# Minibinder design against a putative integron gene cassette protein

The target is a putative integron gene cassette protein from an uncultured bacterium.

Target sequence: MHFRIEYVGSIRGEGYVFARQVQLGHFDFPENPALGGIPIKPHLSQPRVLLADGSPDLNVFAFHLAMHSDTAKLSVGQVVELSGECA

Starting binder: GETLTVRVVDGKLIAEGPEEQAKSMKYILLLLHAESESDEEFAKEVVDYIEEFEKEANIKVYAEVDGEEVSFEEFAKALAEALNQ

Predicted starting complex, target first:
């Protein structure tokens, strides 16, 4: 599954990425996940980002970087692949 | 100096001020909601984050609900209610 990065930031020394799903449909969150080859934590959030009509946008996700320093390797507008291993 | 206003208007979160700070505030508040286990935890995290943001960014933050200035705690409660719908 590919995602377009909408925001990259940090909170209390933790890096995070908001990204929009490019392909429609279900995806499974893999083992040992990486986003654009960047290791991420095994934790996926779906923040309540709203569409213009006030309904939830179900295609936006928050990813947590394994290493804060990797925030410098990602840019808004970049398309990245969620990859990893099947357990 | 600089000021940032966070609002709940018609059930929507709006942040106004310097572009990067407003964008950061909006995304972080949405993240805190997604990761909090209860409205009480969320409200505490929101108040704590905004107060830290004021100190670290040297910026004054104002909070409003439907056009009325409120405390950060009241803002956080209104935001939780809006986001839980």
């Amino acid at each position: 599954m590919h995602f377009r990065i909408e925001y990259v930031g940090s909170i209390r020394g933790e890096g995070y990425v908001f990204a929009r799903q490019v392909q429609l449909g279900h995806f499974d969150f893999p083992e040992n996940p990486a986003l654009g080859g960047i290791p991420i934590k095994p934790h996926l959030s779906q923040p309540r980002v709203l569409l213009a009509d006030g309904s939830p946008d179900l295609n936006v996700f928050a990813f947590h970087l394994a290493m804060h320093s990797d925030t410098a390797k990602l840019s808004v507008g970049q398309v990245v692949e969620l990859s990893g291993e099947c357990a | 100096g600089e000021t940032l206003t966070v609002r709940v208007v018609d059930g929507k979160l709006i942040a106004e001020g310097p572009e990067e700070q407003a964008k950061s505030m909006k995304y972080i508040l949405l993240l805190l909601h997604a990761e909090s286990e209860s409205d009480e935890e969320f409200a505490k995290e929101v108040v704590d984050y905004i107060e830290e943001f004021e100190k670290e960014a040297n910026i004054k933050v104002y909070a409003e609900v439907d056009g009325e200035e409120v405390s950060f705690e009241e803002f956080a409660k209104a935001l939780a209610e809006a986001l839980n719908q």

All structures and binding effects below are model predictions, not experimental findings.

## Trial 1

The starting binder was the first parent, the best design so far, and received K23Q, L32F, E35H and Q85M. In helix 1, K23 had rested on target Y7, L32 had grazed target I11, and E35 had hydrogen-bonded to target H43, S45 and H64. Terminal Q85 had brushed target R48.

With these swaps in place, the binder plausibly bound worse, and they were dropped. The model could not place the variant reliably. Losing E35's hydrogen bonds may have mattered, but the swaps could not be separated.

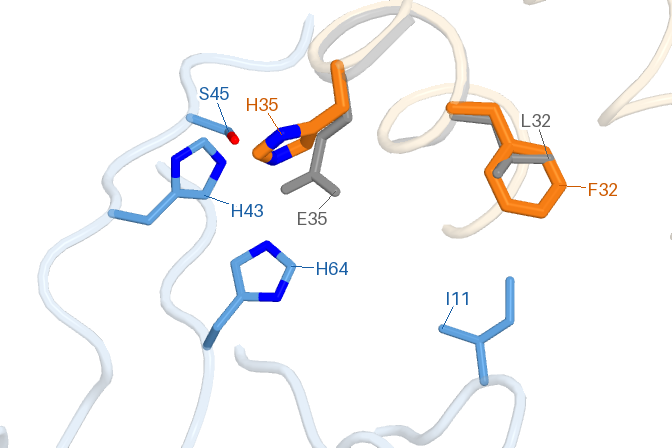
E35H and L32F laid onto the parent's pose near target I11, H43, S45 and H64, with old side chains gray, new ones orange and target residues blue. In every panel, a dashed line is a polar contact in that particular model; only those that persist from model to model count as bonds in the text.

## Trial 2

E20P and E35Q both altered helix 1. E20 had no lasting target contact, while E35 had bonded to target H43, S45 and H64.

In a word, the prediction was worse, and the parent stayed. Again no dependable pose emerged. Glutamine lacks the charge that may suit those histidines, though proline could also have disturbed the helix.

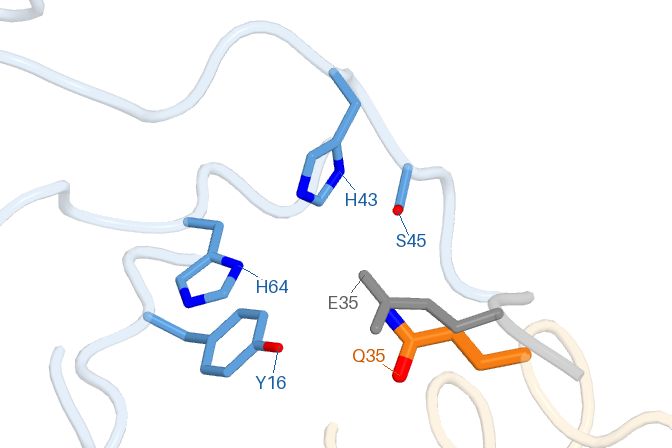
E35Q with target Y16, H43, S45 and H64.

## Trial 3

K12Q changed a strand 2 residue that had skimmed target L50, A52 and G54. Y27H changed a helix 1 residue lying against target Y7 and F18.

Binding was expected to be stronger than the parent's, and both swaps were carried forward. Q12 stayed peripheral, while H27 touched target Y16 as well as Y7 and F18. Binder L30 gained target F18 and E35 settled against target H64, although E35's bond to H43 and the contacts of binder K23 and S24 with Y7 were lost. The smaller ring may have fitted the aromatic patch better, but it was not tested alone.

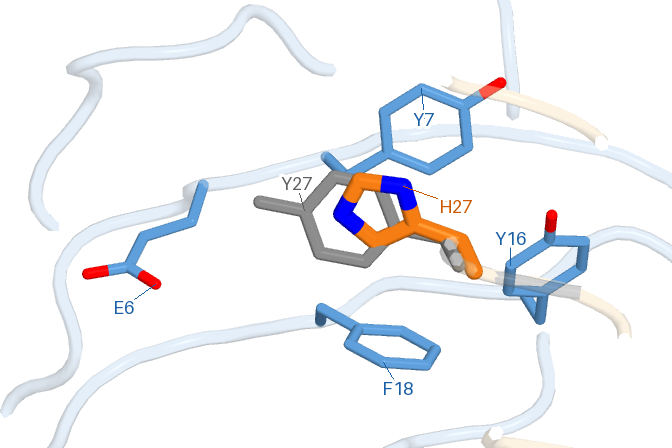
Y27H with target E6, Y7, Y16 and F18.

## Trial 4

K23A and E35Y were paired in helix 1. K23 now only grazed target Y7, and E35 hydrogen-bonded to target S45 and H64.

Per the model, the pair probably lowered affinity sharply, and it was discarded. A23 had no lasting contact. Y35 lay against target Y16, H43, S45, A62 and H64 and bonded to the A62 backbone, but binder I28, L31 and A34 lost target Y16, H64 and P47 respectively. The bulky ring may have nudged the helix out of its seat.

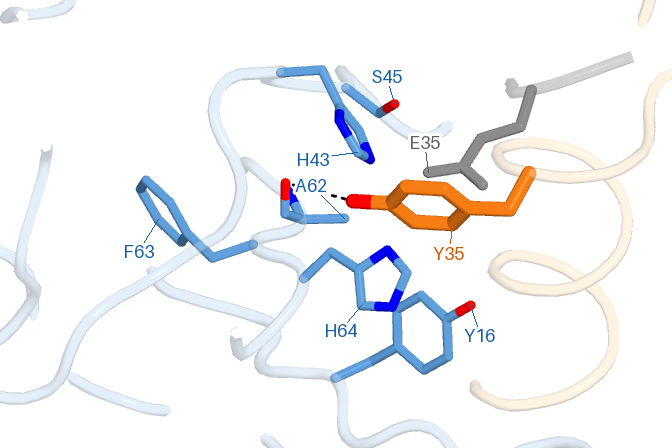
E35Y with target Y16, H43, S45, A62 and H64.

## Trial 5

The binder was altered by M25I in helix 1 and E68K in a loop. Neither old residue had held a steady contact with the target.

The predicted grip was thereby tightened, and the variant became the parent. Neither new residue engaged the target either, so the contacts did not explain the gain.

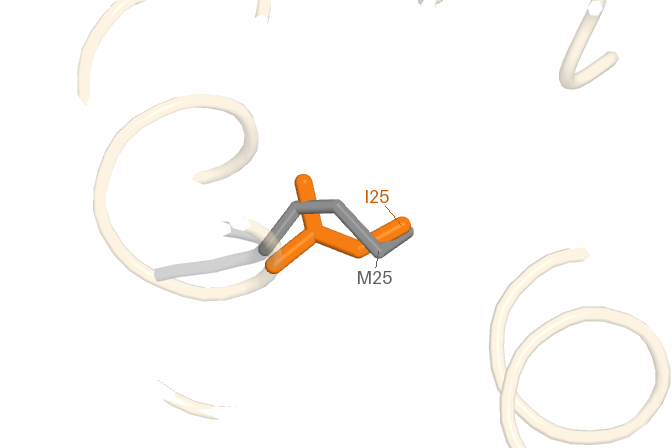
M25I, with no target residue close enough to draw.

## Trial 6

Q12L and H27L introduced leucines. Q12 had skimmed target L50, L51 and G54, and H27 had sat against target Y7, Y16 and F18.

With the pair in place, the binder was predicted to bind far worse, so the parent stood. L12 merely brushed target L50, and L27 kept Y7 and F18 but lost Y16. Binder L30 moved from target F18 to R48 and V49, while L31 and A34 lost target H64 and P47. Leucine at 27 may have matched the aromatic patch less well than histidine's small, polar ring.

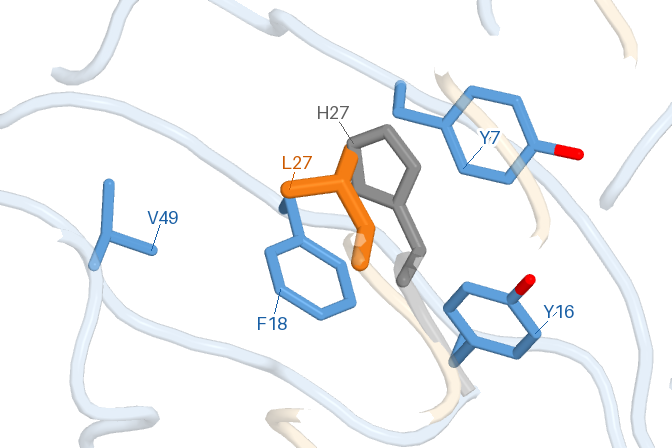
H27L with target Y7, Y16, F18 and V49.

## Trial 7

I28D replaced a helix 1 isoleucine that had leaned on target I11 and Y16.

The prediction, in a word, was better, and the swap was kept. D28 still touched target I11 and now hydrogen-bonded to Y16 through both side chain and backbone. A tyrosine offers a hydroxyl as well as a ring, and the short carboxylate probably had the right reach to use it.

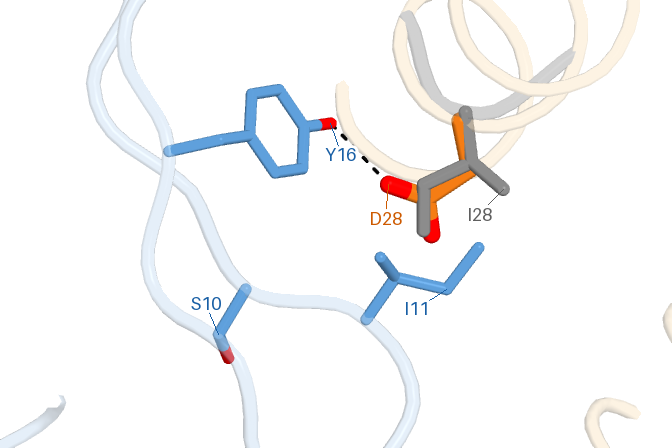
I28D with target S10, I11 and Y16.

## Trial 8

E41A in helix 2 and E81K in helix 3 replaced glutamates with no persistent target contact.

Binding was expected to be on par with the parent's, and the variant was not adopted. Both positions stayed out of contact. Binder H33 picked up target R48 and E35 nestled against target S45, to no evident benefit.

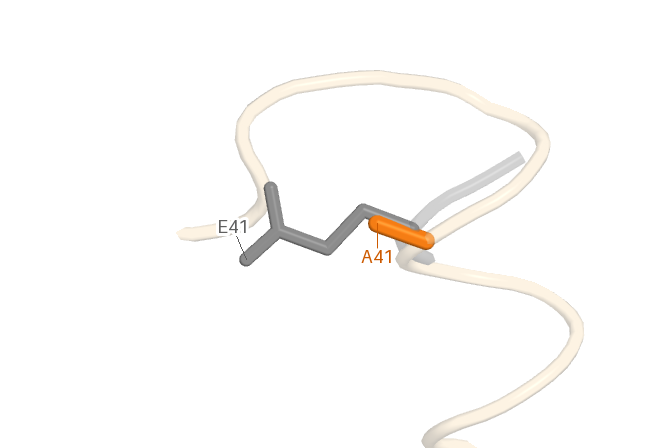
E41A, with no target residue within drawing range.

## Trial 9

D48E lengthened an acidic helix 2 side chain that had only brushed target R12.

Per the model, affinity probably did not change appreciably, and the parent was retained. E48 was just as marginal, suggesting that extra reach at the same charge offered little here.

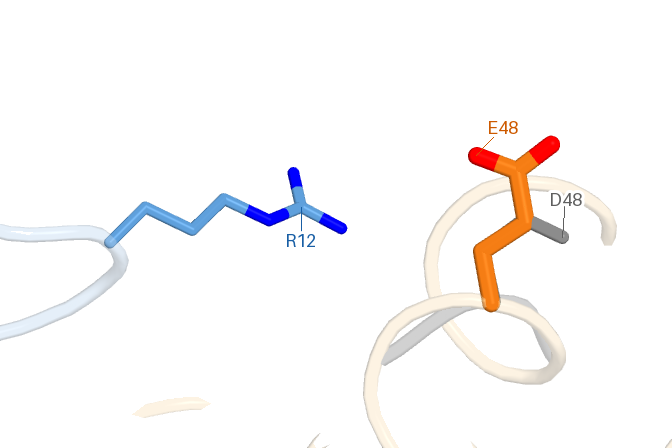
D48E with target R12.

## Trial 10

G11L came with E41A, A43E and A57N. Loop residue G11 had grazed target L50, and the others, all in helix 2, had no stable target contact.

The modelled grip tightened, and all four swaps were carried forward. L11 still only grazed target L50, and the one added contact was binder E35 resting on target S45. That had also appeared in trial 8 without a gain, so the cause remained unclear.

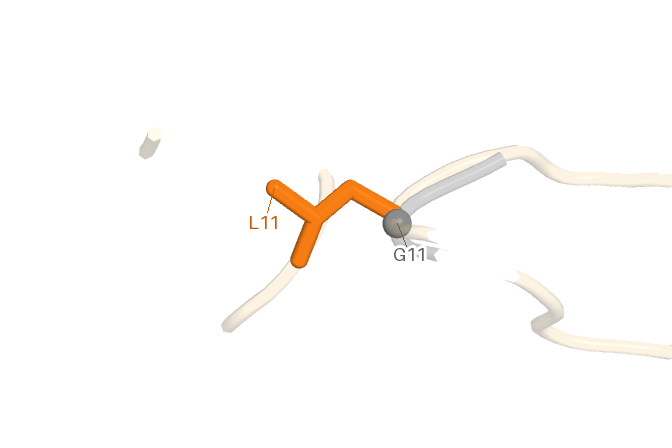
G11L, with no target residue near enough to show.

## Trial 11

L83D changed a helix 3 leucine whose side chain had lain against target R48 and whose backbone had hydrogen-bonded to it.

With L83D in place, the binder plausibly bound far worse, and the swap was rejected. D83 stayed against target R48 and formed a salt bridge, while the backbone bond passed to binder A82. An exposed ion pair may have been poor compensation for leucine's nonpolar cover of the long arginine side chain.

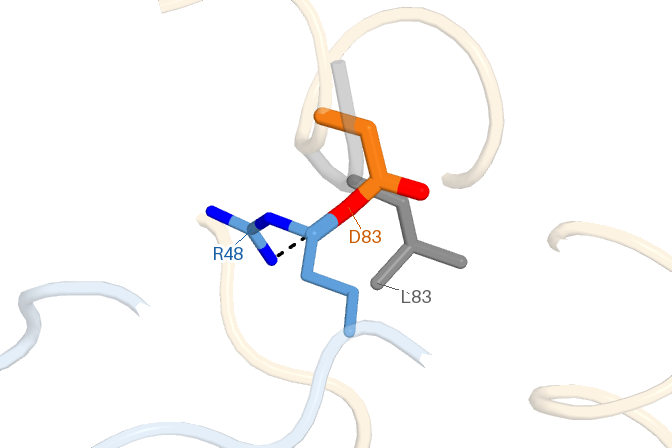
L83D with target R48.

## Trial 12

D28Q and E52K were tried together. D28 had touched target I11 and bonded to Y16, and E52 in helix 2 had formed a salt bridge with target R12.

The prediction came out much worse, leaving the parent in place. The pose shifted: Q28 bonded to target Y7 and the S10 backbone, K52 had no steady partner, and binder H27 left target Y16 and bonded to E6. The new bonds apparently did not replace the anchors at Y16 and R12, though either swap could have been responsible.

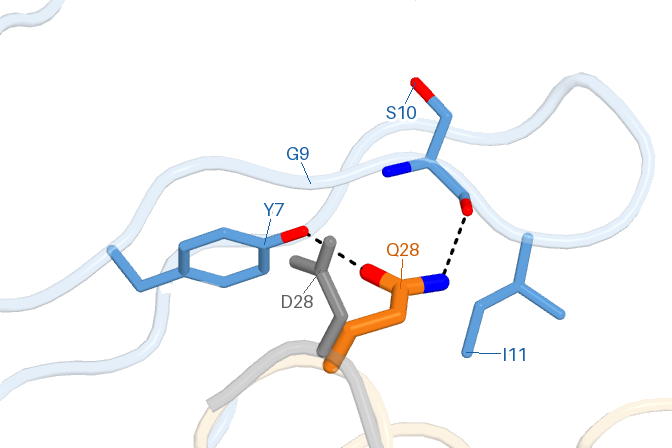
D28Q near target Y7, G9, S10 and I11, with the old binder laid onto the new pose.

## Trial 13

H27Y and D28G changed neighbors in helix 1. H27 had contacted target Y7, Y16 and F18, and D28 had touched I11 and bonded to Y16.

Binding was expected to be far weaker than the parent's, and neither swap was kept. Y27 met only target Y7 and F18, and G28 just brushed I11. Both positions had let go of Y16, a likely cost, and glycine may also have destabilized the helix.

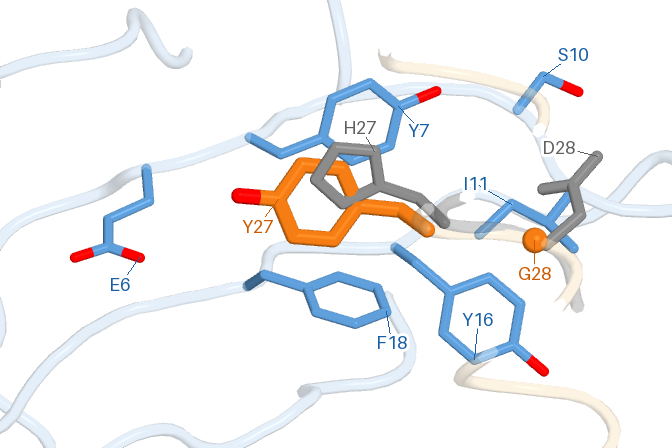
H27Y and D28G with target Y7, I11, Y16 and F18.

## Trial 14

D28V alone replaced the aspartate that sat against target I11 and hydrogen-bonded to Y16.

Per the model, it probably cut affinity steeply, so D28 stayed. No trustworthy pose was obtained. Valine is similar in size but its side chain cannot hydrogen-bond, which suggested that polarity mattered here.

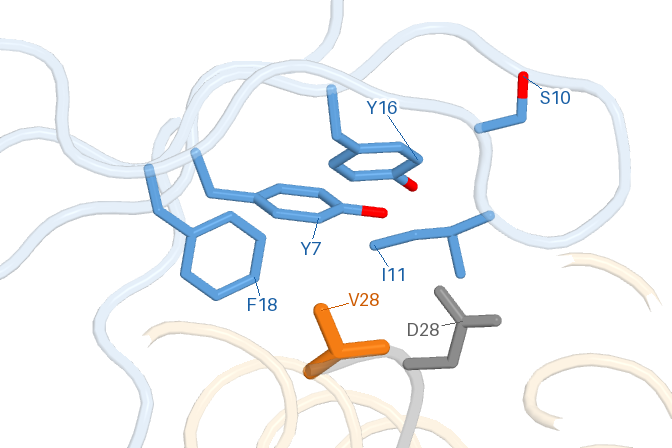
D28V with target Y7, S10, I11, Y16 and F18.

## Trial 15

The binder was altered by D28E and E35K. D28 had bonded to target Y16, and E35 to target S45 and H64.

The predicted grip loosened greatly, and the parent stood. The model found no convincing placement. Glutamate may have been too long at 28, or the charge reversal at 35 may have spoiled its bonds, or both.

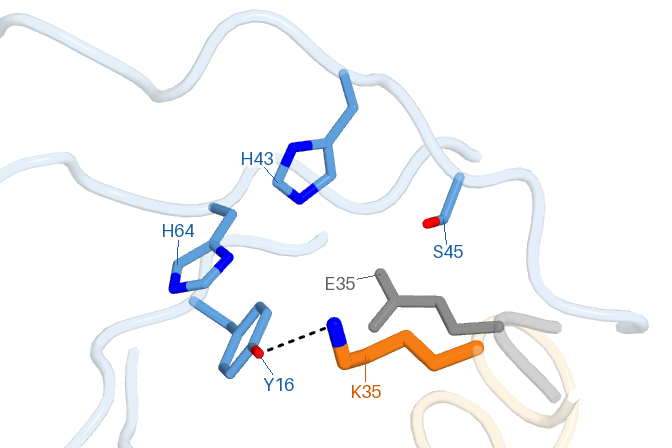
E35K with target Y16, H43, S45 and H64.

## Trial 16

T5I, H27F, L31E and L83A came together. T5 in strand 1 had no regular target contact. H27 had met target Y7, Y16 and F18, L31 had lain against target Y16, F18 and H64, and L83 had held target R48.

With this set in place, the binder was predicted to bind far worse, and it was dropped. Its pose was too uncertain to read. Putting a charge against the aromatic patch at 31 was one plausible cause among several.

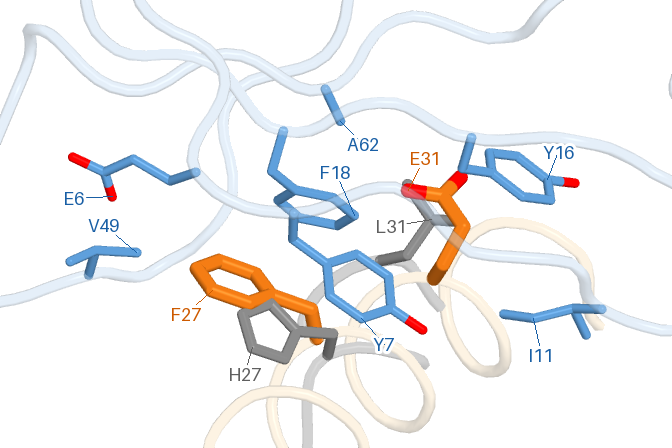
L31E and H27F with target Y7, I11, Y16 and F18.

## Trial 17

Q12N, S24T, H27Y and E45N were combined. Q12 had grazed target L50, and S24 in helix 1 had grazed target Y7 and Y16. H27 had sat in the aromatic patch, and E45 in helix 2 had formed a salt bridge with target R12.

Summed up, the prediction was far worse, and the parent remained. N12 lost contact, T24 leaned on target Y7, and Y27 again missed Y16. N45 hydrogen-bonded to target R12, but the salt bridges from both 45 and 52 were gone, as was binder D28's backbone bond to Y16. Weakening both sites probably contributed, with no single swap isolated.

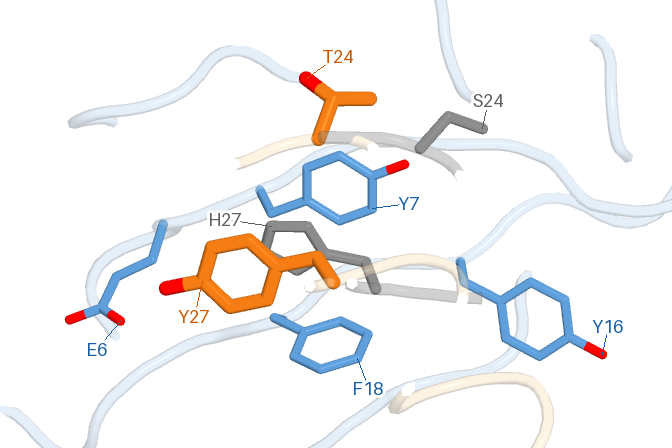
H27Y and S24T with target E6, Y7, Y16 and F18.

## Trial 18

L31H replaced the helix 1 leucine nestled against target Y16, F18 and H64.

Binding was expected to be much weaker than the parent's, so L31 was retained. H31 kept target Y16 and F18 but traded H64 for I11. Binder H27 lost target Y16, E35 eased off S45, and L83 lost its backbone bond to R48. A flat, polar ring probably fitted this hydrophobic spot poorly and unsettled the wider interface.

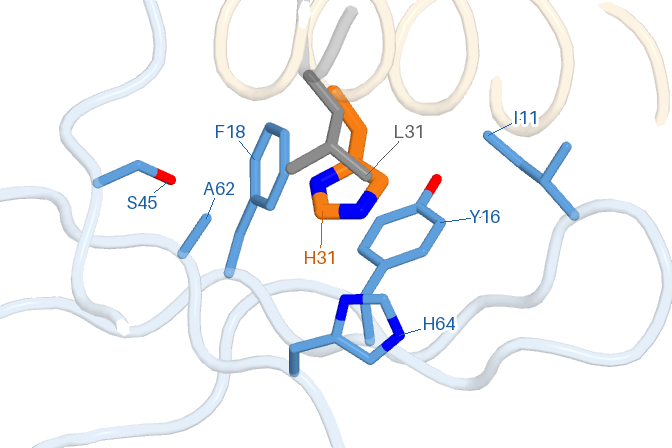
L31H with target I11, Y16, F18 and H64.

## Trial 19

E52R reversed the charge of a helix 2 residue that had formed a salt bridge with target R12.

Per the model, it probably lowered affinity, and it was not kept. R52 sat close to target R12, so attraction had likely given way to repulsion.

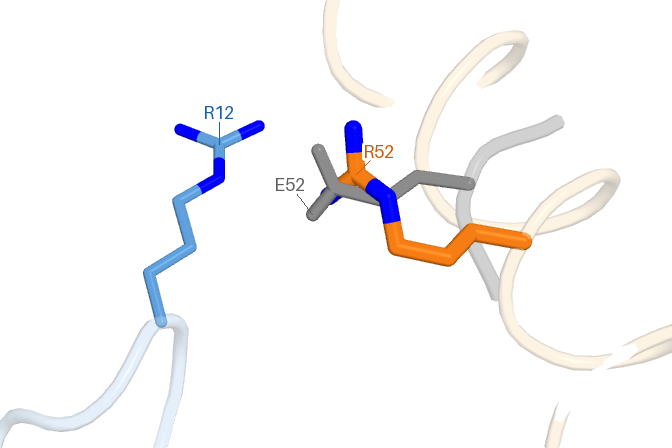
E52R with target R12.

## The best design

The trial 10 variant was the best overall, with a confidently modelled interface and far better predicted binding than the start. It carried G11L, K12Q, M25I, Y27H, I28D, E41A, A43E, A57N and E68K.

Final binder: GETLTVRVVDLQLIAEGPEEQAKSIKHDLLLLHAESESDEAFEKEVVDYIEEFEKENNIKVYAEVDGKEVSFEEFAKALAEALNQ

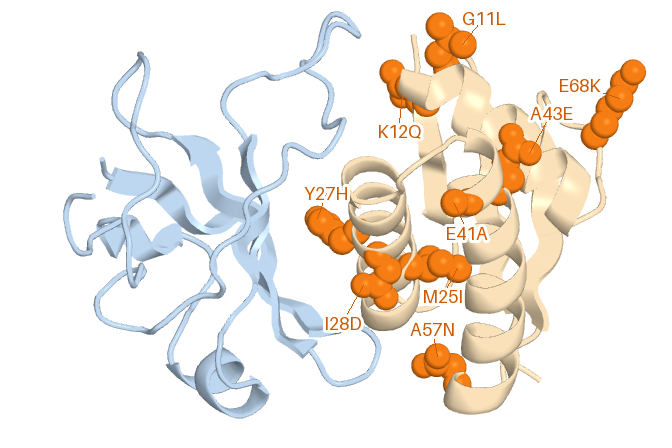
The final complex, with the target pale blue, the binder pale orange and side chains that differ from the start as orange spheres.

## What this target wants

The predictions favored a helix laid across target Y7, I11, Y16 and F18. The clearest preferences were a short acid at binder 28 to hydrogen-bond with Y16, and leucine at 31 against Y16, F18 and H64. Histidine at 27 also reached Y16, which tyrosine and leucine missed, though it was never changed alone. Binder L30 covered target F18, L32 and Y49 covered target I11, and A34 met target P47.

Around that core, the predictions favored glutamate at binder 35 for target S45 and H64, and acids at 45 and 52 for target R12, although 35 and 45 were only changed alongside other swaps. Target R48 was better served by leucine at binder 83, with backbone bonds from L83 and Q85, than by an aspartate salt bridge.

The predictions argued against valine at binder 28, histidine at 31, aspartate at 83 and positive charge at 52. New contacts that displaced established ones tended to accompany weaker predicted binding.